Student: The target is a Cupin 2 barrel domain protein: MNSFKSVGFGIARSSLILAVSMFSTVSFAQVTAPGFVSKPMQVSPITGVEDKEAAFINVSMEPGASSPRHTHPGDCYGAVLEGTVELFVEGKESKRFDAGQAWHNPRGPVHYFKNVGNTPARLVNTLIVDKGKPRTVVEK

The starting nanobody is: DVQLVESGGGLVQPGGSLRLSCAASESTLKGYSIAWYRQGPGEQRELVAVIFKDGDTNYADSVKGRFTISRDNAKNMVYLLMSNLRPEDTAVYYCNRDIGGPWGQGTQVTVSS

Co-folded model of the target and the binder:
């Protein structure tokens, strides 16, 4: 459940039932990224492929930190350099990755990472994505 | 991705208000989540508010009830209205539609008596 929803003035359904809906929201803590840092190292064209670009991204995560829930306009290939993270992908069982292990996320599914270890984690992600679009978009 | 342009910061007394603006000149904000982040001296950048493409919003606990994020898709703008400002809200504020950046110069908010 997404923690992005705010408490504001009534939003729910206003026609029949005034904001009585209690299907309230995932807390902000699941969206916020304290202790999560994502830094592009390099963004480059791909030889022979005009509509895509490659982005290499360093990620650091303090123990217990999570990335936001997000998508990419393309594929993500990643590996753990240090520590242990758990990858959560909508529609799939979560999976843990230790240093030296790698994963692939295709375009589409909302996903996020959590540092499930007791020490800082470091990852590298390579995105092969459509040019001209935001590469990492926060999702509900 | 393109960096967005932040504006509207300034020096304000505790309890005051400011409205920050987030603009893009040659890219659309419609269709994407837009988020405001802040970075205080010596701190990591932290998410403070997000507005999703459907207009739903979410806020950090530290700003709930005081900050309001909104969007005007016709003007291609996103705003952060900050009320009841506190010294701990002092930071450079950034907006983006891509959590990895690029990041703009940001807009400085300083809350001091």
């Amino acid at each position: 459940m997404n923690s992005f929803k705010s408490v504001g003035f009534g939003i729910a359904r206003s026609s029949l039932i005034l904001a009585v809906s209690m299907f309230s929201t995932v807390s902000f803590a699941q969206v916020t990224a304290p202790g999560f840092v994502s830094k592009p190292m390099q963004v480059s064209p791909i030889t022979g492929v005009e509509d895509k670009e490659a982005a290499f991204i360093n990620v650091s995560m303090e123990p217990g930190a999570s990335s936001p829930r997000h998508t990419h306009p393309g594929d993500c290939y990643g590996a753990v350099l240090e520590g242990t993270v758990e990858l959560f992908v909508e529609g799939k069982e979560s999976k843990r990755f230790d240093a030296g292990q790698a994963w692939h996320n295709p375009r589409g599914p909302v996903h996020y990472f959590k540092n499930v270890g007791n020490t800082p984690a470091r990852l590298v992600n390579t995105l092969i994505v459509d040019k001209g679009k935001p590469r990492t978009v926060v999702e509900k | 991705d393109v960096q967005l342009v932040e504006s509207g910061g300034g020096l304000v007394q505790p309890g005051g208000s400011l409205r920050l603006s987030c603009a893009a000149s040659e890219s659309t904000l419609k269709g994407y989540s837009i988020a405001w982040y802040r970075q205080g001296p010596g701190e990591q950048r932290e998410l403070v508010a997000v507005i999703f493409k459907d207009g739903d919003t979410n806020y950090a606990d530290s700003v709930k009830g005081r900050f309001t994020i909104s969007r005007d898709n016709a003007k291609n703008m996103v705003y952060l209205l900050m009320s009841n400002l506190r010294p701990e809200d002092t930071a450079v504020y950034y907006c983006n539609r891509d959590i990895g950046g690029p990041w703009g110069q940001g807009t400085q908010v300083t809350v001091s008596s």

All structures and outcomes here come from prediction, with no binding measured.

Numbering each chain sequentially, what does Y32M+N58G+Y59D+D98Y do to the binder?

Tutor: It badly underperforms the start in silico, with no reliable placement on the target. In the start, CDR1 Tyr32 rests against target Pro134 and Val137, and CDR3 Asp98 hydrogen-bonds to the target backbone at Arg135 and Thr136. CDR2 Asn58 and Tyr59 make little or no contact, so positions 32 and 98 are the likelier causes.

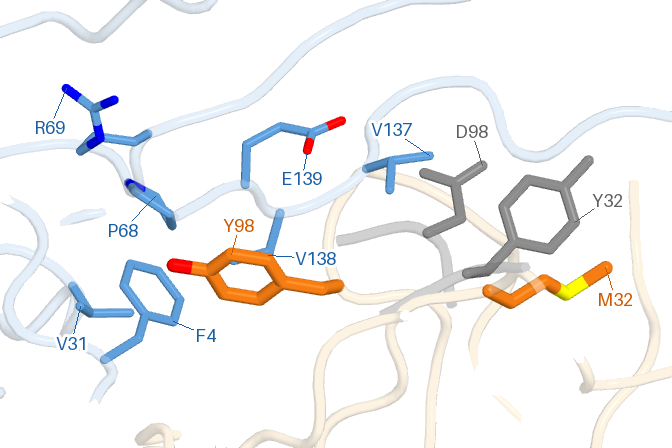
D98Y and Y32M on the earlier pose near target Val137 and Val138, with old side chains gray, new ones orange and target residues blue. Here and below, any dashes link polar atoms that lie close in one sampled model; the text goes by what most predictions agree on, which may be fewer bonds.

Student: What about T28I+G31I+Y32L+I99V?

Tutor: This also underperforms heavily, and no convincing complex forms. CDR1 Thr28 and Gly31 have no lasting contacts to lose, unlike Tyr32. CDR3 Ile99 touches target Phe36, Pro68 and Thr136, and forms a backbone-to-backbone hydrogen bond with Thr136. The mutations' individual effects cannot be separated here.

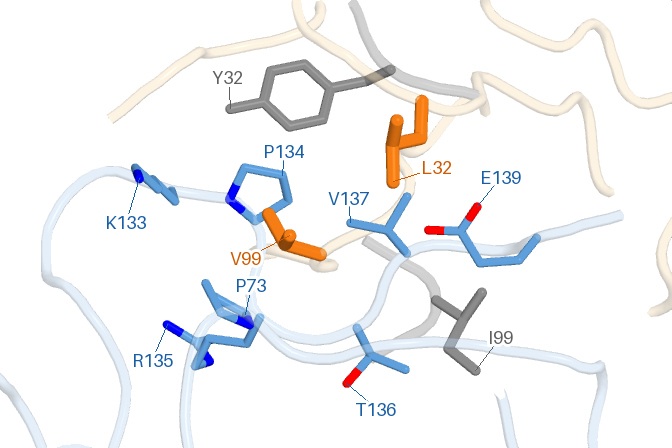
I99V and Y32L on the earlier pose, near target Pro134, Thr136 and Val137.

Student: And D98M alone?

Tutor: It underperforms by a wide margin, leaving the binding mode unresolved. Methionine could in principle lie against target Pro134 and Arg135 as binder Asp98 does, but it lacks the carboxylate that accepts hydrogen bonds from the target backbone. Those bonds probably anchor CDR3.

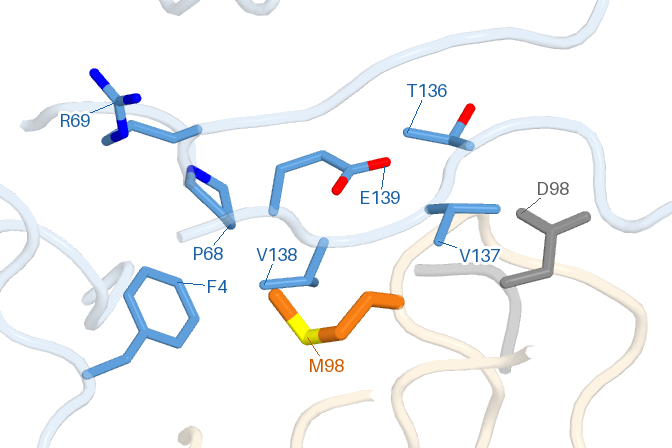
D98M on the earlier pose, near target Thr136 and Val137.

Student: How does F52Q+I99F fare?

Tutor: It strongly underperforms the start and finds no settled position. CDR2 Phe52 lies against target Glu139 and Lys140, whose side chains offer nonpolar stems beneath their charged tips. Glutamine removes that ring, while phenylalanine at 99 may crowd the backbone pairing. Either could be responsible.

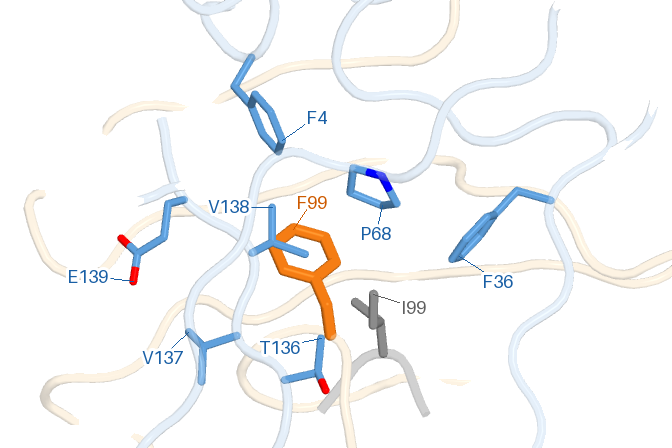
I99F on the earlier pose, near target Phe36, Pro68 and Thr136.

Student: What happens with Y32W+S33L+F52M+N58V?

Tutor: The variant underperforms severely, without a dependable pose. CDR1 Ser33 touches target Val138 and hydrogen-bonds to its backbone, a bond leucine's side chain cannot make. The binder's aromatic contacts at 32 and 52 change too, so the cause is uncertain.

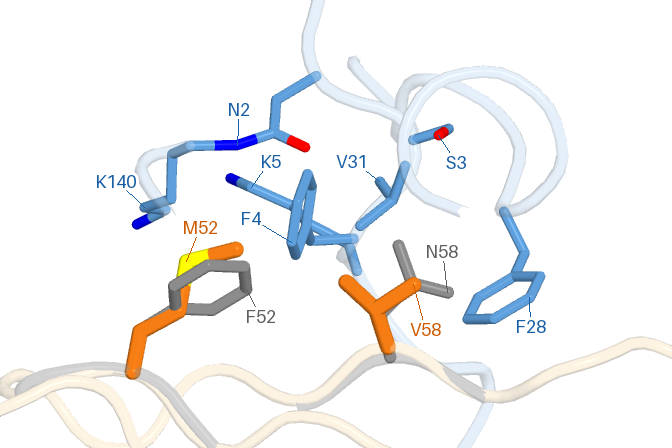
F52M and N58V on the earlier pose, near target Phe28, Val31 and Lys140.

Student: What does I99V do by itself?

Tutor: It outperforms the start in silico and becomes the current lead. Binder Val99 keeps the backbone bond and packing with target Thr136 but gives up Phe36 and Pro68, and binder Ser33 stops packing against target Val138. Those losses do not explain the gain. Perhaps valine, still beta-branched but smaller, fits the paired backbones more easily.

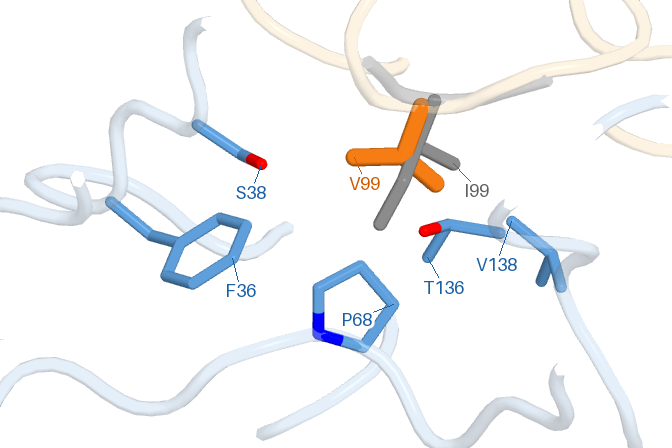
I99V with target Phe36, Pro68 and Thr136.

Student: From there, what about Y32F+R97E+V99A+G100A?

Tutor: It greatly underperforms the current lead and cannot be placed reliably. CDR3 Arg97 lies against target Pro134, and glutamate shortens it and reverses its charge. Alanine at 99 leaves less side chain to meet target Thr136. Both are plausible causes, though binder Tyr32 also loses its hydroxyl and Gly100 its flexibility.

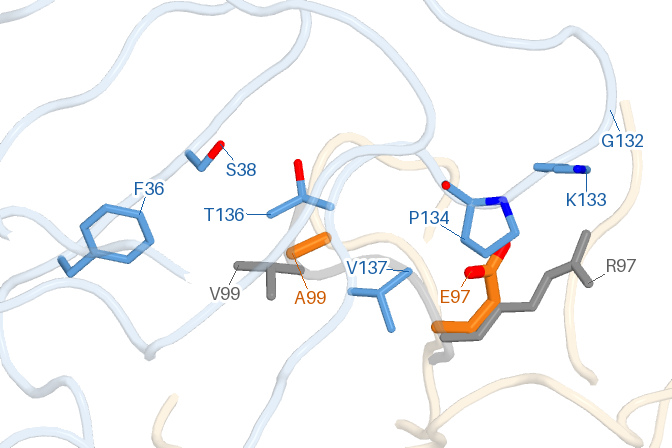
V99A and R97E on the earlier pose, near target Pro134 and Thr136.

Student: And D98E?

Tutor: It underperforms, though the complex still forms. Binder Glu98 keeps the hydrogen bond to target Arg135's backbone and touches Pro134 and Thr136, but loses the bond to Thr136's backbone. Since the charge is unchanged, the extra methylene probably puts the carboxylate out of register.

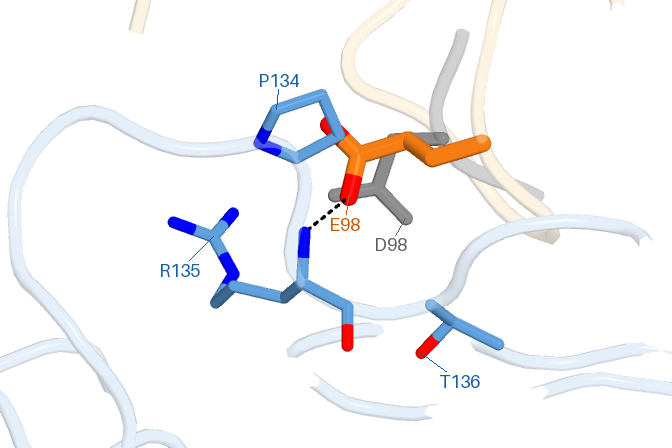
D98E with target Pro134, Arg135 and Thr136.

Student: What comes of S33G+F52I+D56Y+G100R?

Tutor: It underperforms sharply, and the nanobody docks differently. In the current lead, binder Ser33, Phe52 and Asp56 hold target Val138 through Lys140, with CDR2 Asp56 forming a salt bridge to the lysine. Now Tyr56 meets target Glu62 and Pro63, and Gly33 bonds to target Asn118. Losing the original grip may permit this relocation.

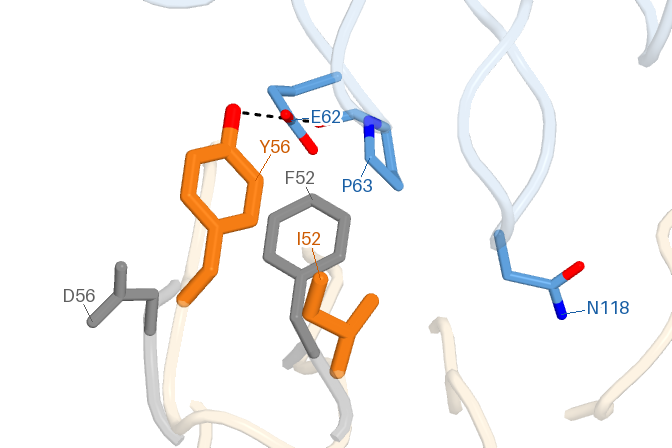
F52I and D56Y near target Glu62, Pro63 and Asn118, with the old binder laid onto the new pose.

Student: How about Y32L+D56G+R97M+V99Y?

Tutor: This one underperforms badly, with no clear docking arrangement. Glycine at 56 cannot form the salt bridge to target Lys140, and tyrosine is far bulkier than binder Val99. Binder Tyr32 and Arg97, which touch target Pro134, are replaced as well, so several explanations compete.

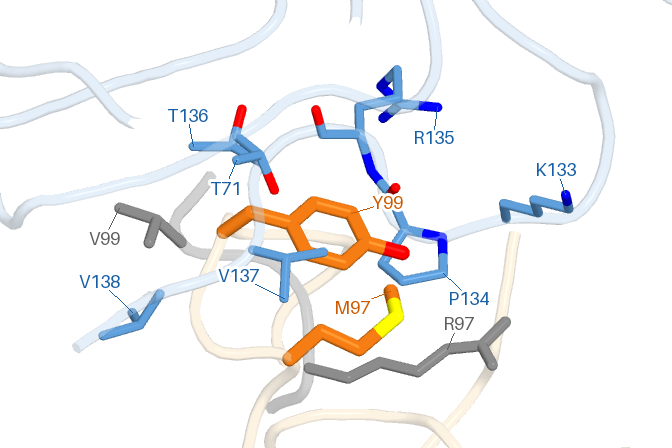
V99Y and R97M on the earlier pose, near target Pro134 and Thr136.

Student: What does F52R do alone?

Tutor: It underperforms drastically, and the pose becomes uncertain. Binder Phe52 spans target Val138, Glu139 and Lys140. Arginine might conceivably pair with the glutamate, but it removes the ring and brings positive charge near the lysine. An uncharged, nonpolar face appears to suit this spot.

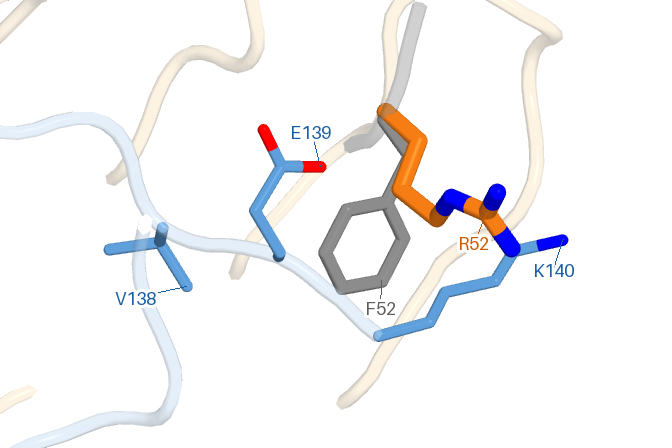
F52R on the earlier pose, near target Val138, Glu139 and Lys140.

Student: And S33K+F52Y+D98N+G101D?

Tutor: It heavily underperforms the current lead, yielding no trustworthy complex. Lysine is much longer than binder Ser33 and may not fit beside target Val138. Asparagine at 98 swaps an acceptor oxygen for a donor group, which could disturb bonding to the target backbone. Neither effect is isolated from the changes at 52 and 101.

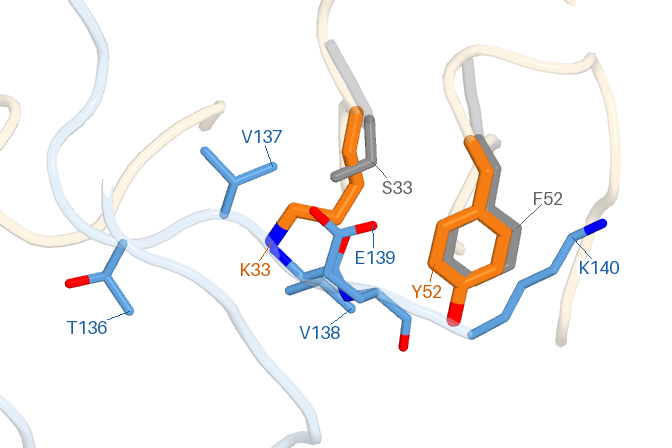
F52Y and S33K on the earlier pose, near target Val138, Glu139 and Lys140.

Student: What about T28I+K53R+G55D+G100D?

Tutor: This variant outperforms the current lead in silico, and all four mutations carry forward. CDR3 Gly100 only grazes target Ser38 and Pro40, whereas Asp100 hydrogen-bonds to Ser38 and Thr136 and nestles against Pro40 and Ile57. It thus links a target strand to the loop the binder already holds.

CDR2 Arg53 adds a salt bridge to target Glu139, and binder Ser33 regains its packing with target Val138. Binder Ile28 and Asp55 make no persistent contact. Asp100 is an appealing explanation, but it is never added alone.

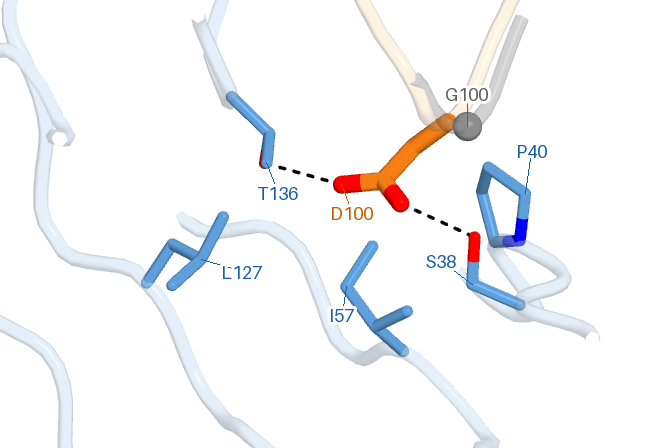
G100D with target Ser38, Pro40, Ile57 and Thr136.

Student: How does I34V compare?

Tutor: It performs about level with the current lead and is not kept. Neither side chain at this CDR1 position steadily engages the target, which fits a neutral result. Framework Leu47 picks up a contact with target Val31, without evident benefit.

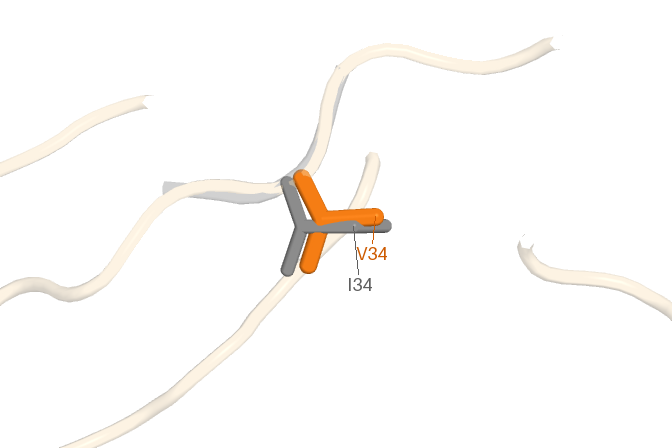
I34V, with no target residue near enough to draw.

Student: And Y32L+V99I+D100N+G101A?

Tutor: It underperforms by a large margin, and the pose shifts. Binder Leu32 touches target Pro134 but not Val137, and Ile99 holds target Thr136 but lacks the Pro68 contact Val99 now makes. Asn100 still bonds to target Ser38 and Thr136 but leaves Pro40. Elsewhere, binder Gln44 and Val50 lose target Val37 and Val138, respectively. Preserving hydrogen bonds seems insufficient when the surrounding packing loosens.

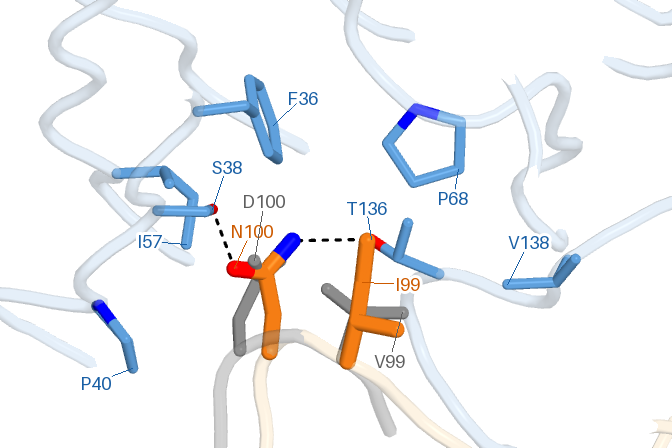
D100N and V99I with target Ser38, Pro40, Pro68 and Thr136.

Student: What does G31I+Y32I do?

Tutor: It outperforms the current lead in silico and replaces it. In CDR1, Ile32 keeps a hydrophobic contact with target Val137 but releases Pro134, while Ile31 has no consistent partner. Binder Arg53 also loses its salt bridge to target Glu139, suggesting that bridge is dispensable. The contacts do not account for the improvement, and either mutation could contribute.

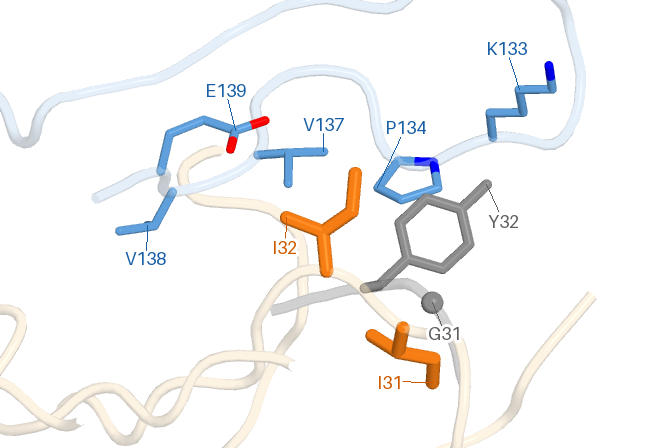
Y32I and G31I with target Pro134, Val137 and Glu139.

Student: How about F52D+N58F+V99W+P102E?

Tutor: It underperforms severely, with no well-defined complex. Aspartate at 52 replaces the ring with a negative charge beside target Glu139. Binder Asn58 now touches target Val31 and hydrogen-bonds to Ala29's backbone, a bond phenylalanine cannot supply. Tryptophan may also overfill position 99, whereas CDR3 Pro102 only brushes target Arg135.

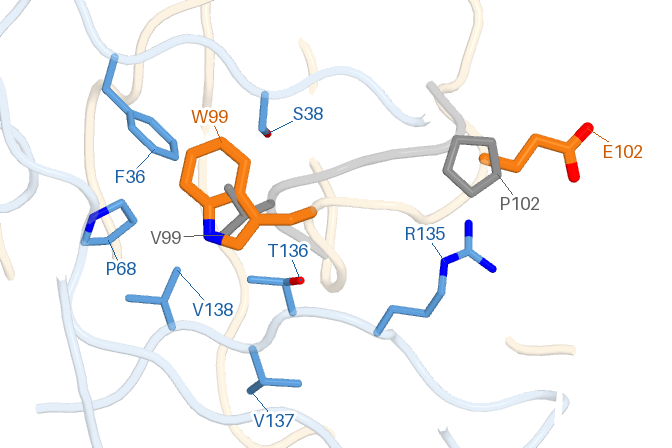
V99W and P102E on the earlier pose, near target Pro68, Arg135 and Thr136.

Student: And I32R+G101L?

Tutor: The pair greatly underperforms the current lead, and no reliable pose emerges. Arginine puts a charge where binder Ile32 meets nonpolar target Val137. CDR3 Gly101 hardly reaches target Arg135, but leucine there could crowd or stiffen the loop. Either change might be at fault.

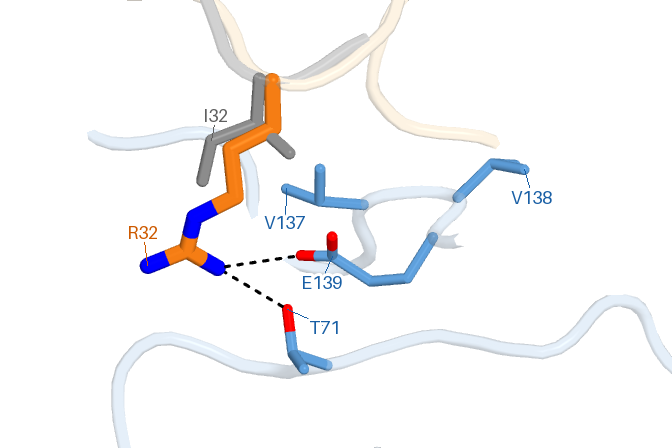
I32R on the earlier pose, near target Val137 and Glu139.

Student: Which design is best overall?

Tutor: The one carrying T28I+G31I+Y32I+K53R+G55D+I99V+G100D. It far outperforms the start in silico, and its interface is confidently predicted.

Its sequence is: DVQLVESGGGLVQPGGSLRLSCAASESILKIISIAWYRQGPGEQRELVAVIFRDDDTNYADSVKGRFTISRDNAKNMVYLLMSNLRPEDTAVYYCNRDVDGPWGQGTQVTVSS

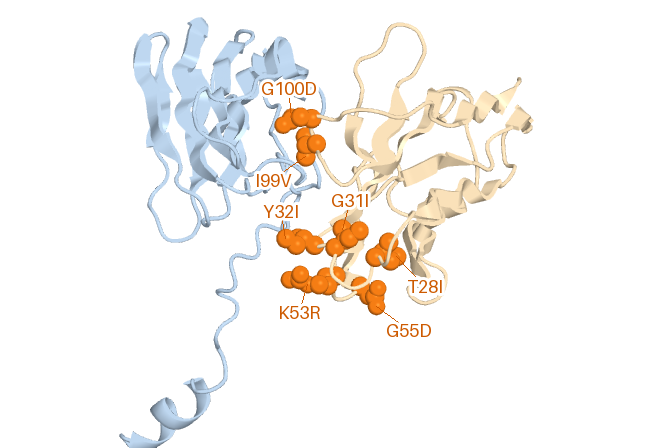
The final complex, with the target pale blue, the binder pale orange and side chains that differ from the start as orange spheres.

Student: What does this target want from a binder?

Tutor: The predictions favor a grip along the target's loop from Pro134 to Lys140. In CDR3, they favor Asp98 for bonding to that loop's backbone, since even glutamate underperforms, and a compact Val99 pairing with target Thr136. The best design also has Arg97 against target Pro134 and Asp100 bridging target Ser38 and Thr136, though neither is tested alone.

In CDR2, they favor the Phe52 ring across target Val138 to Lys140, with binder Asp54 and Asp56 forming salt bridges to that lysine. In CDR1, the favored arrangement has a small, hydrogen-bonding Ser33 at target Val138 and a hydrophobic residue at 32 against target Val137.

The clearest things to avoid are lengthening Asp98 or making it nonpolar, and putting arginine at 52. Aromatics at 99, large residues at 33, a charge at 32 and loss of Asp56 also look unfavorable for predicted binding, but that evidence comes only from combined mutations.